How does a small protein grip a surface that combines an exposed strand edge, tyrosine rings, a helix face and scattered charges? Backbone groups need hydrogen bonds, nonpolar patches need cover, and charges need partners or water. This is the problem that thiamine diphosphokinase from Acetatifactor poses for a 70-residue minibinder.

Target: MLAAIREGINVGYSDFYLYCGTGGRIDHTIANLQALSFLSENGKQGFLVDNESIITAITNRKITFDSIQSGYVSVFSYSSKAEGVCLQGLKYELDKAVLTNTFPIGVSNEFIGKESSISVDNGILLIVFPRK

Starting binder: QKSVRRPISVEEPDAAIRNRINTLDSEEDRRLKALIEKMLGHPVYLLQSPEGRKVLIIPLDPDAVFSRNN

This is the structural model for those sequences.
Amino acid sequence: MLAAIREGINVGYSDFYLYCGTGGRIDHTIANLQALSFLSENGKQGFLVDNESIITAITNRKITFDSIQSGYVSVFSYSSKAEGVCLQGLKYELDKAVLTNTFPIGVSNEFIGKESSISVDNGILLIVFPRK
Amino acid sequence: QKSVRRPISVEEPDAAIRNRINTLDSEEDRRLKALIEKMLGHPVYLLQSPEGRKVLIIPLDPDAVFSRNN
Repeated sequence: MLAAIREGINVGYSDFYLYCGTGGRIDHTIANLQALSFLSENGKQGFLVDNESIITAITNRKITFDSIQSGYVSVFSYSSKAEGVCLQGLKYELDKAVLTNTFPIGVSNEFIGKESSISVDNGILLIVFPRK
Repeated sequence: QKSVRRPISVEEPDAAIRNRINTLDSEEDRRLKALIEKMLGHPVYLLQSPEGRKVLIIPLDPDAVFSRNN
């Protein structure tokens, strides 16, 4: 799979959707998270699409969500440290916080019916949100 | 400020998988599709987003699309 992603990048593809089923193997899921991180570090955007949720990664950038987005959202540091983390327009906001990959404080945040954003100044975040 | 991105709705990728749609069909895109399909052993789909970005869709489990949308 990573070789296919590299070929896509070489031809000018920037957005990648990886559809995987529910109850899949855990080792494949971990590898797919690594692929999301790889895409993010190369200035591209990957989405791992499951039955109920989507996972994406951001590196040193901001992602925004439309006010129609609903449900739970969880934010994890994928890097050992993520600095300058801002969560805006969500139930629990953060302003230039530090997250680590050994202490998951961003779990089970919520969309509250307004435009929201998640950003990081230095590091890689994994973001899990509803597929709906 | 760094790039700002919204999540793309999965309705278009879902429809591309379900209906086997590709909206990118240059010679280079067709060669890429053939190469990747040979690597992976299953179809992939090539779309252009409304903003003009090139989108590669890899259905590792196409049943996820069927279960979600039906």

All structures and binding effects here come from computation, with nothing measured. Mutations are always in the binder, and each design is compared with the parent sequence, the best so far.

Q: Is K2E+R68A predicted to improve binding?

A: No, it is neither better nor worse. Binder R68A removes a contact with target R131, but also a pairing of like charges, so the effects may cancel. Loop position 2 only grazes the target with either residue.

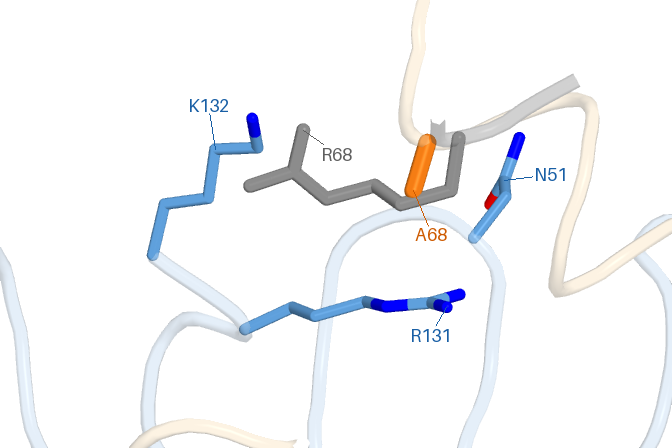
R68A near target N51, R131 and K132, with the old side chain gray, the new one orange and target residues blue. Each close-up shows one of several predicted models, with close polar atoms joined by dashes; the description keeps to bonds found in a majority of the models.

Q: What is the predicted consequence of Q1H+L35M+K54G?

A: Greatly reduced binding. Glycine keeps the backbone hydrogen bonds of strand position 54 but loses lysine's packing against target G12 and Y13; its flexibility may also loosen the strand. Binder H1 gains contacts with target R61 and K62, and M35 still meets target E7.

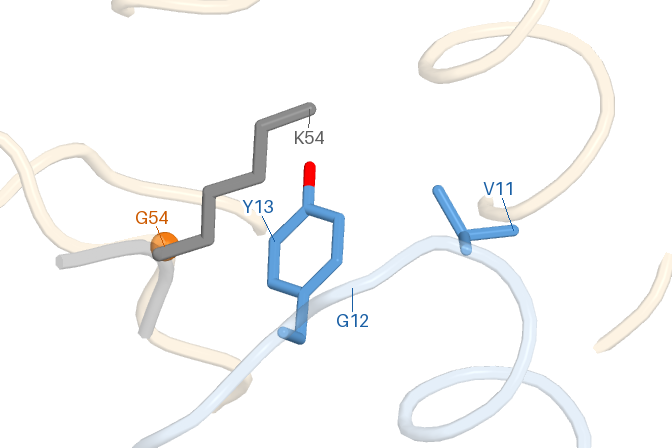
K54G with target V11, G12 and Y13.

Q: Which way does predicted binding move with L40R+I57M?

A: Downward. Helix position 40 loses its contact with target A4, a nonpolar spot that probably suits leucine better than arginine. Binder M57 still touches target Y17 and Y19, though methionine favors a strand less than isoleucine does.

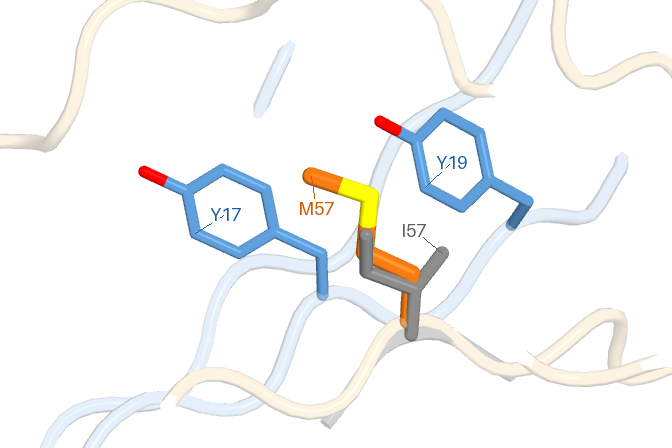
I57M with target Y17 and Y19.

Q: Is the binder predicted to be worse after P13V+L60F?

A: No, it binds better in the model and becomes the parent sequence. Valine keeps proline's contacts with target Y17 and Y19 and may suit the first helix better. Loop position 60 trades a target C20 contact and backbone bonding with Y19 for packing against that tyrosine. The pose shifts, and binder R5 gains a salt bridge to target E115. Neither mutation can take sole credit.

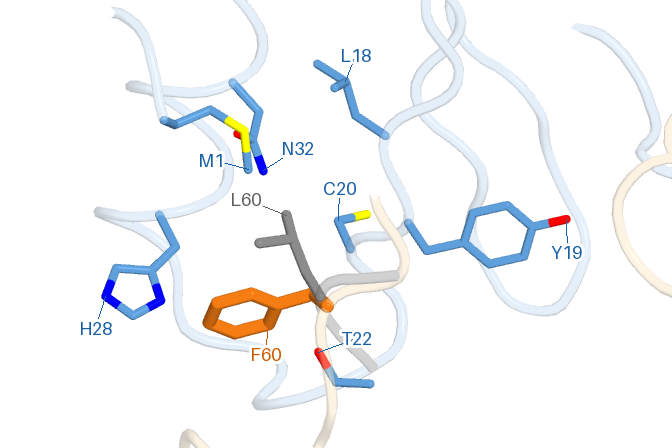
L60F with target M1, L18, Y19, C20 and N32.

Q: Would you kindly tell me whether E28Q+L40K+P62R is expected to bind more tightly or more loosely?

A: Neither; about as well. Binder Q28 keeps the contact with target V11, and position 62 makes no lasting contact. Binder K40 gives up target A4, which suggests that this contact is dispensable and casts doubt on blaming its loss for the earlier decline.

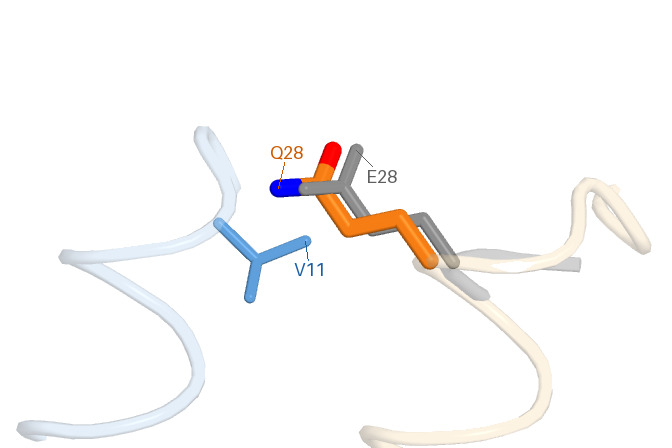
E28Q with target V11.

Q: If I may ask, does D29Y+L46A+D61Y reduce the predicted hold?

A: Yes, severely. Helix position 29 swaps a hydrogen bond to target Y13 for bulky packing, while strand residue A46 offers that ring less surface. These changes may outweigh binder Y61's new contacts with target C20 and H28.

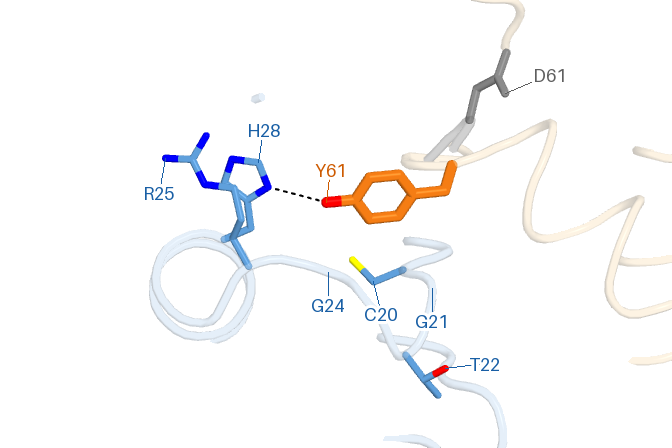
D61Y with target C20, G21 and H28.

Q: Does S3W+V10D+I58V represent a predicted improvement?

A: No, a large regression. Binder D10 forms a salt bridge with target R131 but leaves target I54, perhaps a poor place for a charge. Binder W3 loses serine's hydrogen bond to target T64, while the smaller V58 retains isoleucine's partners.

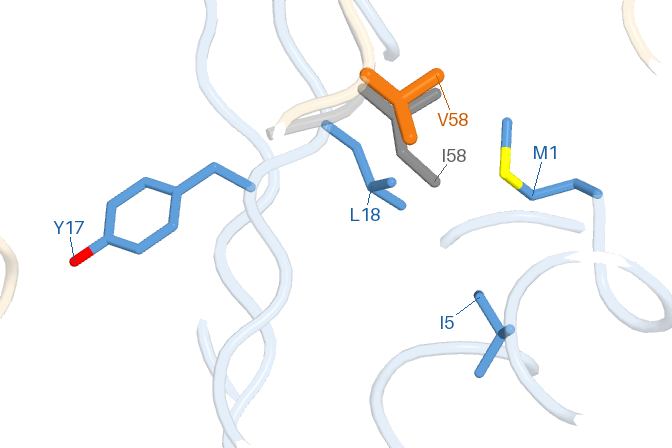
I58V with target M1, Y17 and L18.

Q: How would you summarise the computed effect of V10A+R53M?

A: Sharply reduced binding. Alanine is too short to maintain valine's packing with target I54 and R131, and neutral methionine loses the strand's salt bridge to target D15. Either loss could be responsible.

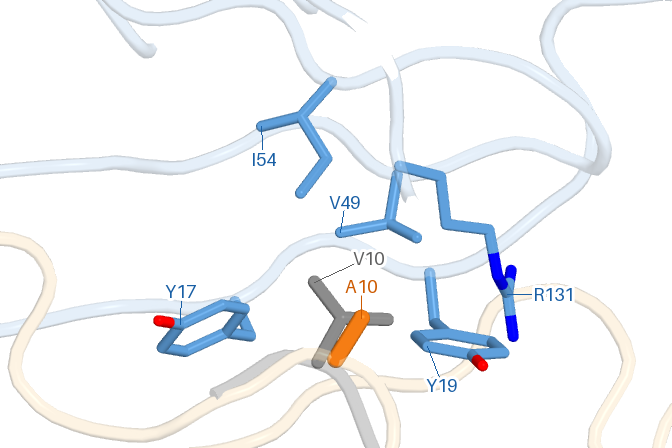
V10A with target V49, I54 and R131.

Q: In which direction does D29Y+F60H move modelled binding?

A: Steeply downward. Binder position 29 again loses its hydrogen bond to target Y13. At position 60, the smaller, more polar histidine hardly reaches target Y19, suggesting that a ring alone is not enough.

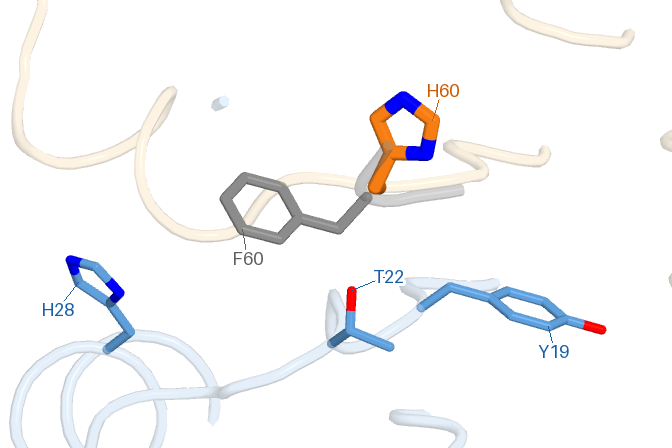
F60H with target Y19, T22 and H28.

Q: Is L32S+L56N+I58W expected to make a worse binder?

A: Yes, much worse. Binder S32 loses contact with target E7 and G8, and N56 puts a polar amide against target Y13 and F16. Binder W58 reaches target A4, I5 and F16, but may crowd the interface, since binder I36 no longer meets A4.

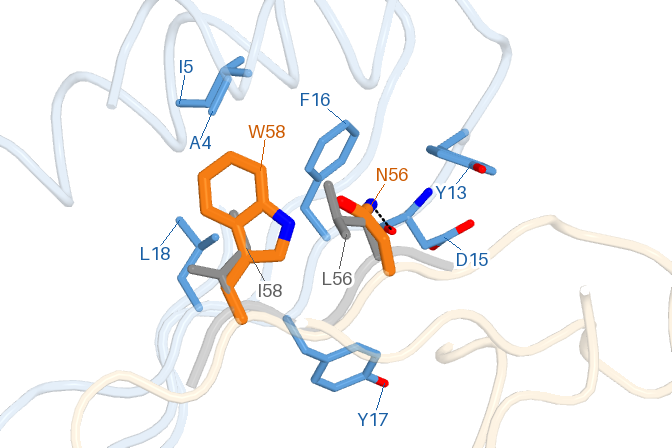
I58W and L56N with target A4, I5, Y13, F16 and L18.

Q: Could you please say whether I57P+F60L+F66Y tightens or loosens predicted binding?

A: It loosens it greatly. Proline lacks a backbone NH and probably distorts the binder strand; it scarcely touches target Y17. Binder L60 regains backbone bonding to target Y19 but loses the ring's packing there. Position 66 stays clear of the target.

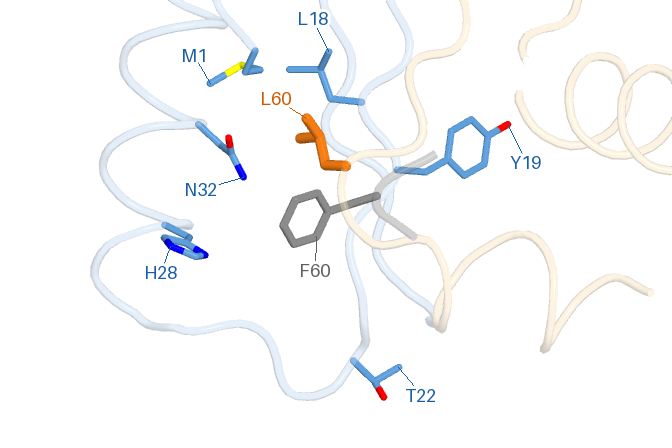
F60L with target M1, L18 and Y19.

Q: I hope you don't mind my asking, but does V13F+D61E weaken the modelled hold?

A: Yes, the hold is reduced. Binder F13 touches target Y17 but loses Y19, perhaps because it is too large to settle against both. Binder E61 adds hydrogen bonds to the backbone of target Y19 and G21, while binder R5 loses its salt bridge to target E115.

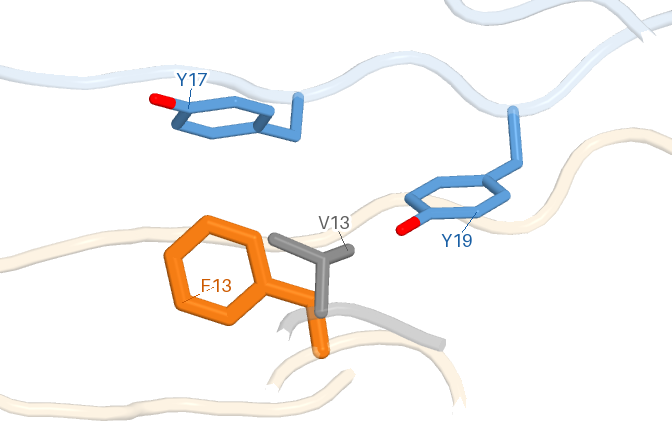
V13F with target Y17 and Y19.

Q: Is E11A+F60L an improvement in predicted binding?

A: No, a major regression. Helix position 11 has no stable target contact before or after, so suspicion falls on position 60. Leucine again exchanges packing against target Y19 for backbone bonding, and the binder's N-terminal loop loses contacts with target K62, I63 and T64.

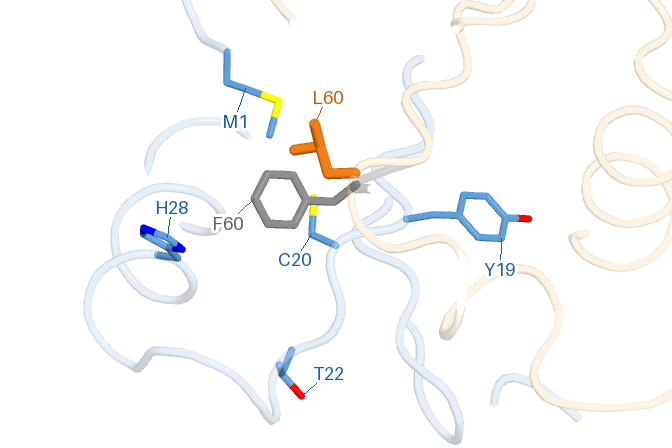
F60L with target M1, Y19 and C20.

Q: In brief, what is D14M+L46V predicted to do?

A: Reduce binding greatly. Binder M14 rests against target Y19 but loses aspartate's hydrogen bond to it and salt bridge to target R131, a plausible cause. Binder V46 still touches target Y13.

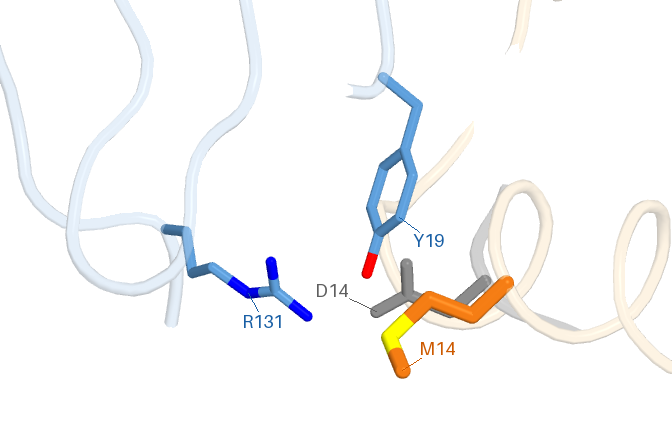
D14M with target Y19 and R131.

Q: Where does computed binding go with E11D+V13F?

A: Far downward. Binder F13 again loses target Y19. Binder D11 makes no lasting target contact, and the contacts do not explain why this drop exceeds the earlier one with V13F.

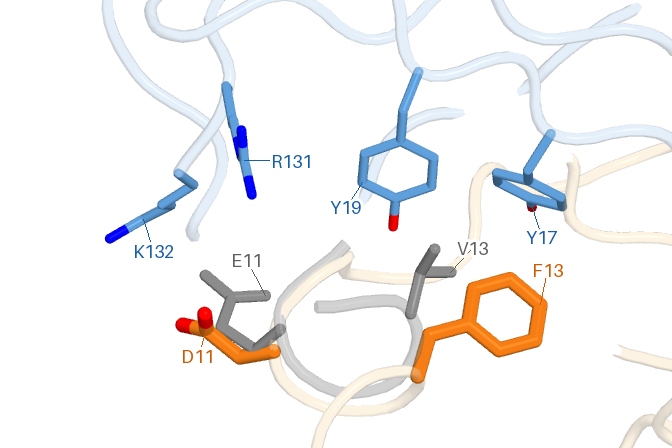
V13F and E11D with target Y17, Y19 and R131.

Q: Does R6M+D14E+A64V leave a worse binder in the model?

A: No, it is predicted to bind better and becomes the parent sequence. Loop residue M6 drops arginine's hydrogen bond to target Q69, keeps target F47 and F129, and adds Y17 and I54, a nonpolar cluster that plausibly suits methionine. Binder E14 preserves aspartate's polar bonds and also lies against target Y19. Binder V64 has no regular partner. The individual contributions are unresolved.

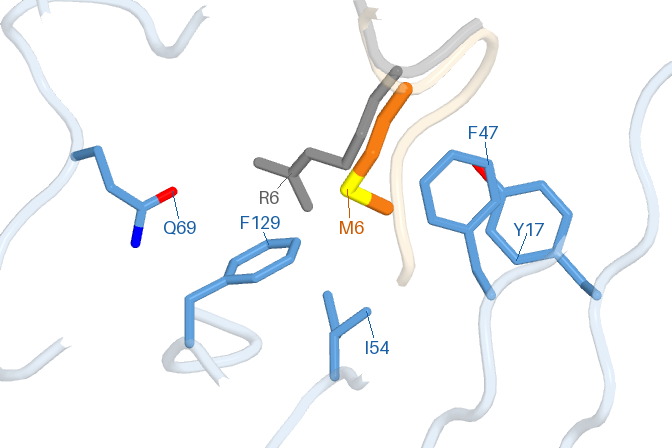
R6M with target Y17, F47, I54, Q69 and F129.

Q: Would you be so kind as to say whether P7N+I8W+K54S is predicted to bind more tightly or more loosely?

A: Much more loosely. Binder N7 loses proline's contacts with target D15, Y17 and F47, and W8 loses a backbone hydrogen bond to Y17. Binder M6 also leaves target Y17 and I54, suggesting a disturbed loop. Serine at position 54, like glycine before it, loses target G12.

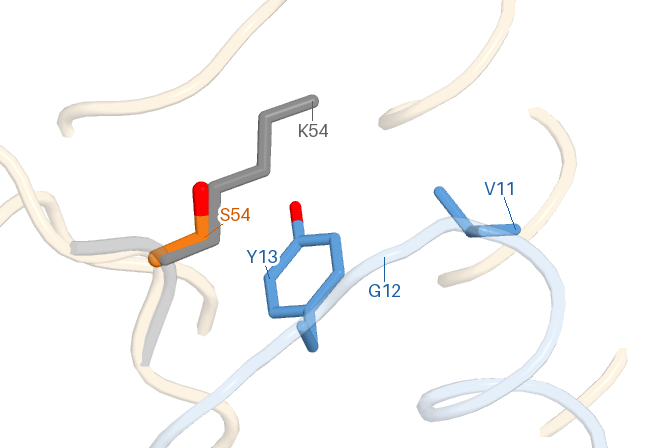
K54S with target V11, G12 and Y13.

The best design overall carries R6M+P13V+D14E+L60F+A64V. It is predicted to bind better than the starting binder, with a confidently modelled interface.

Final binder: QKSVRMPISVEEVEAAIRNRINTLDSEEDRRLKALIEKMLGHPVYLLQSPEGRKVLIIPFDPDVVFSRNN

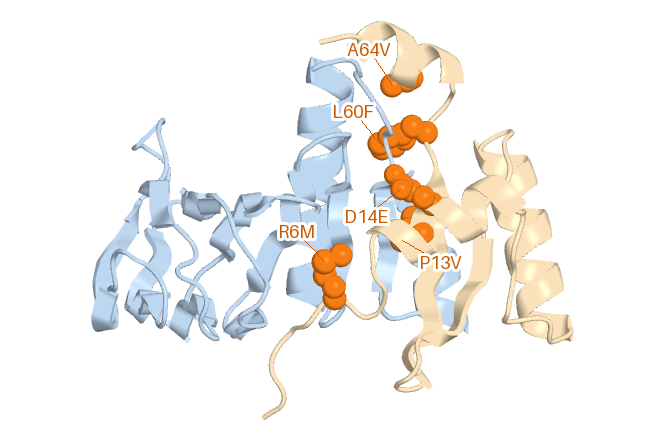
The final complex, with the target pale blue, the binder pale orange and side chains that differ from the start as orange spheres.

The predictions favor a binder strand, positions 54 to 58, whose backbone pairs with target S14 to Y19. Nonpolar side chains surround it: binder L32, I36 and M39 cover the target's first helix, L56 meets target Y13 and F16, and M6, P7 and V10 cover the patch formed by target Y17, F47, I54 and F129. Compact valine appears to suit binder position 13. Phenylalanine appears to suit position 60, where in the final model it contacts target M1, L18, Y19, C20, N32 and L48.

The favored polar partners are an acid at binder position 14 for target Y19 and R131, D29 for target Y13, R53 for target D15, and R5 for target D66 and E115. Binder positions 2, 28, 40, 62 and 68 seem more tolerant.

Because mutations always came in groups, the cautions are inferences. The predictions discourage proline or glycine in the pairing strand, a short side chain at 54, extra bulk at 13, 29 or 58, leucine or histidine at 60, and polar replacements at 7, 10, 32 or 56.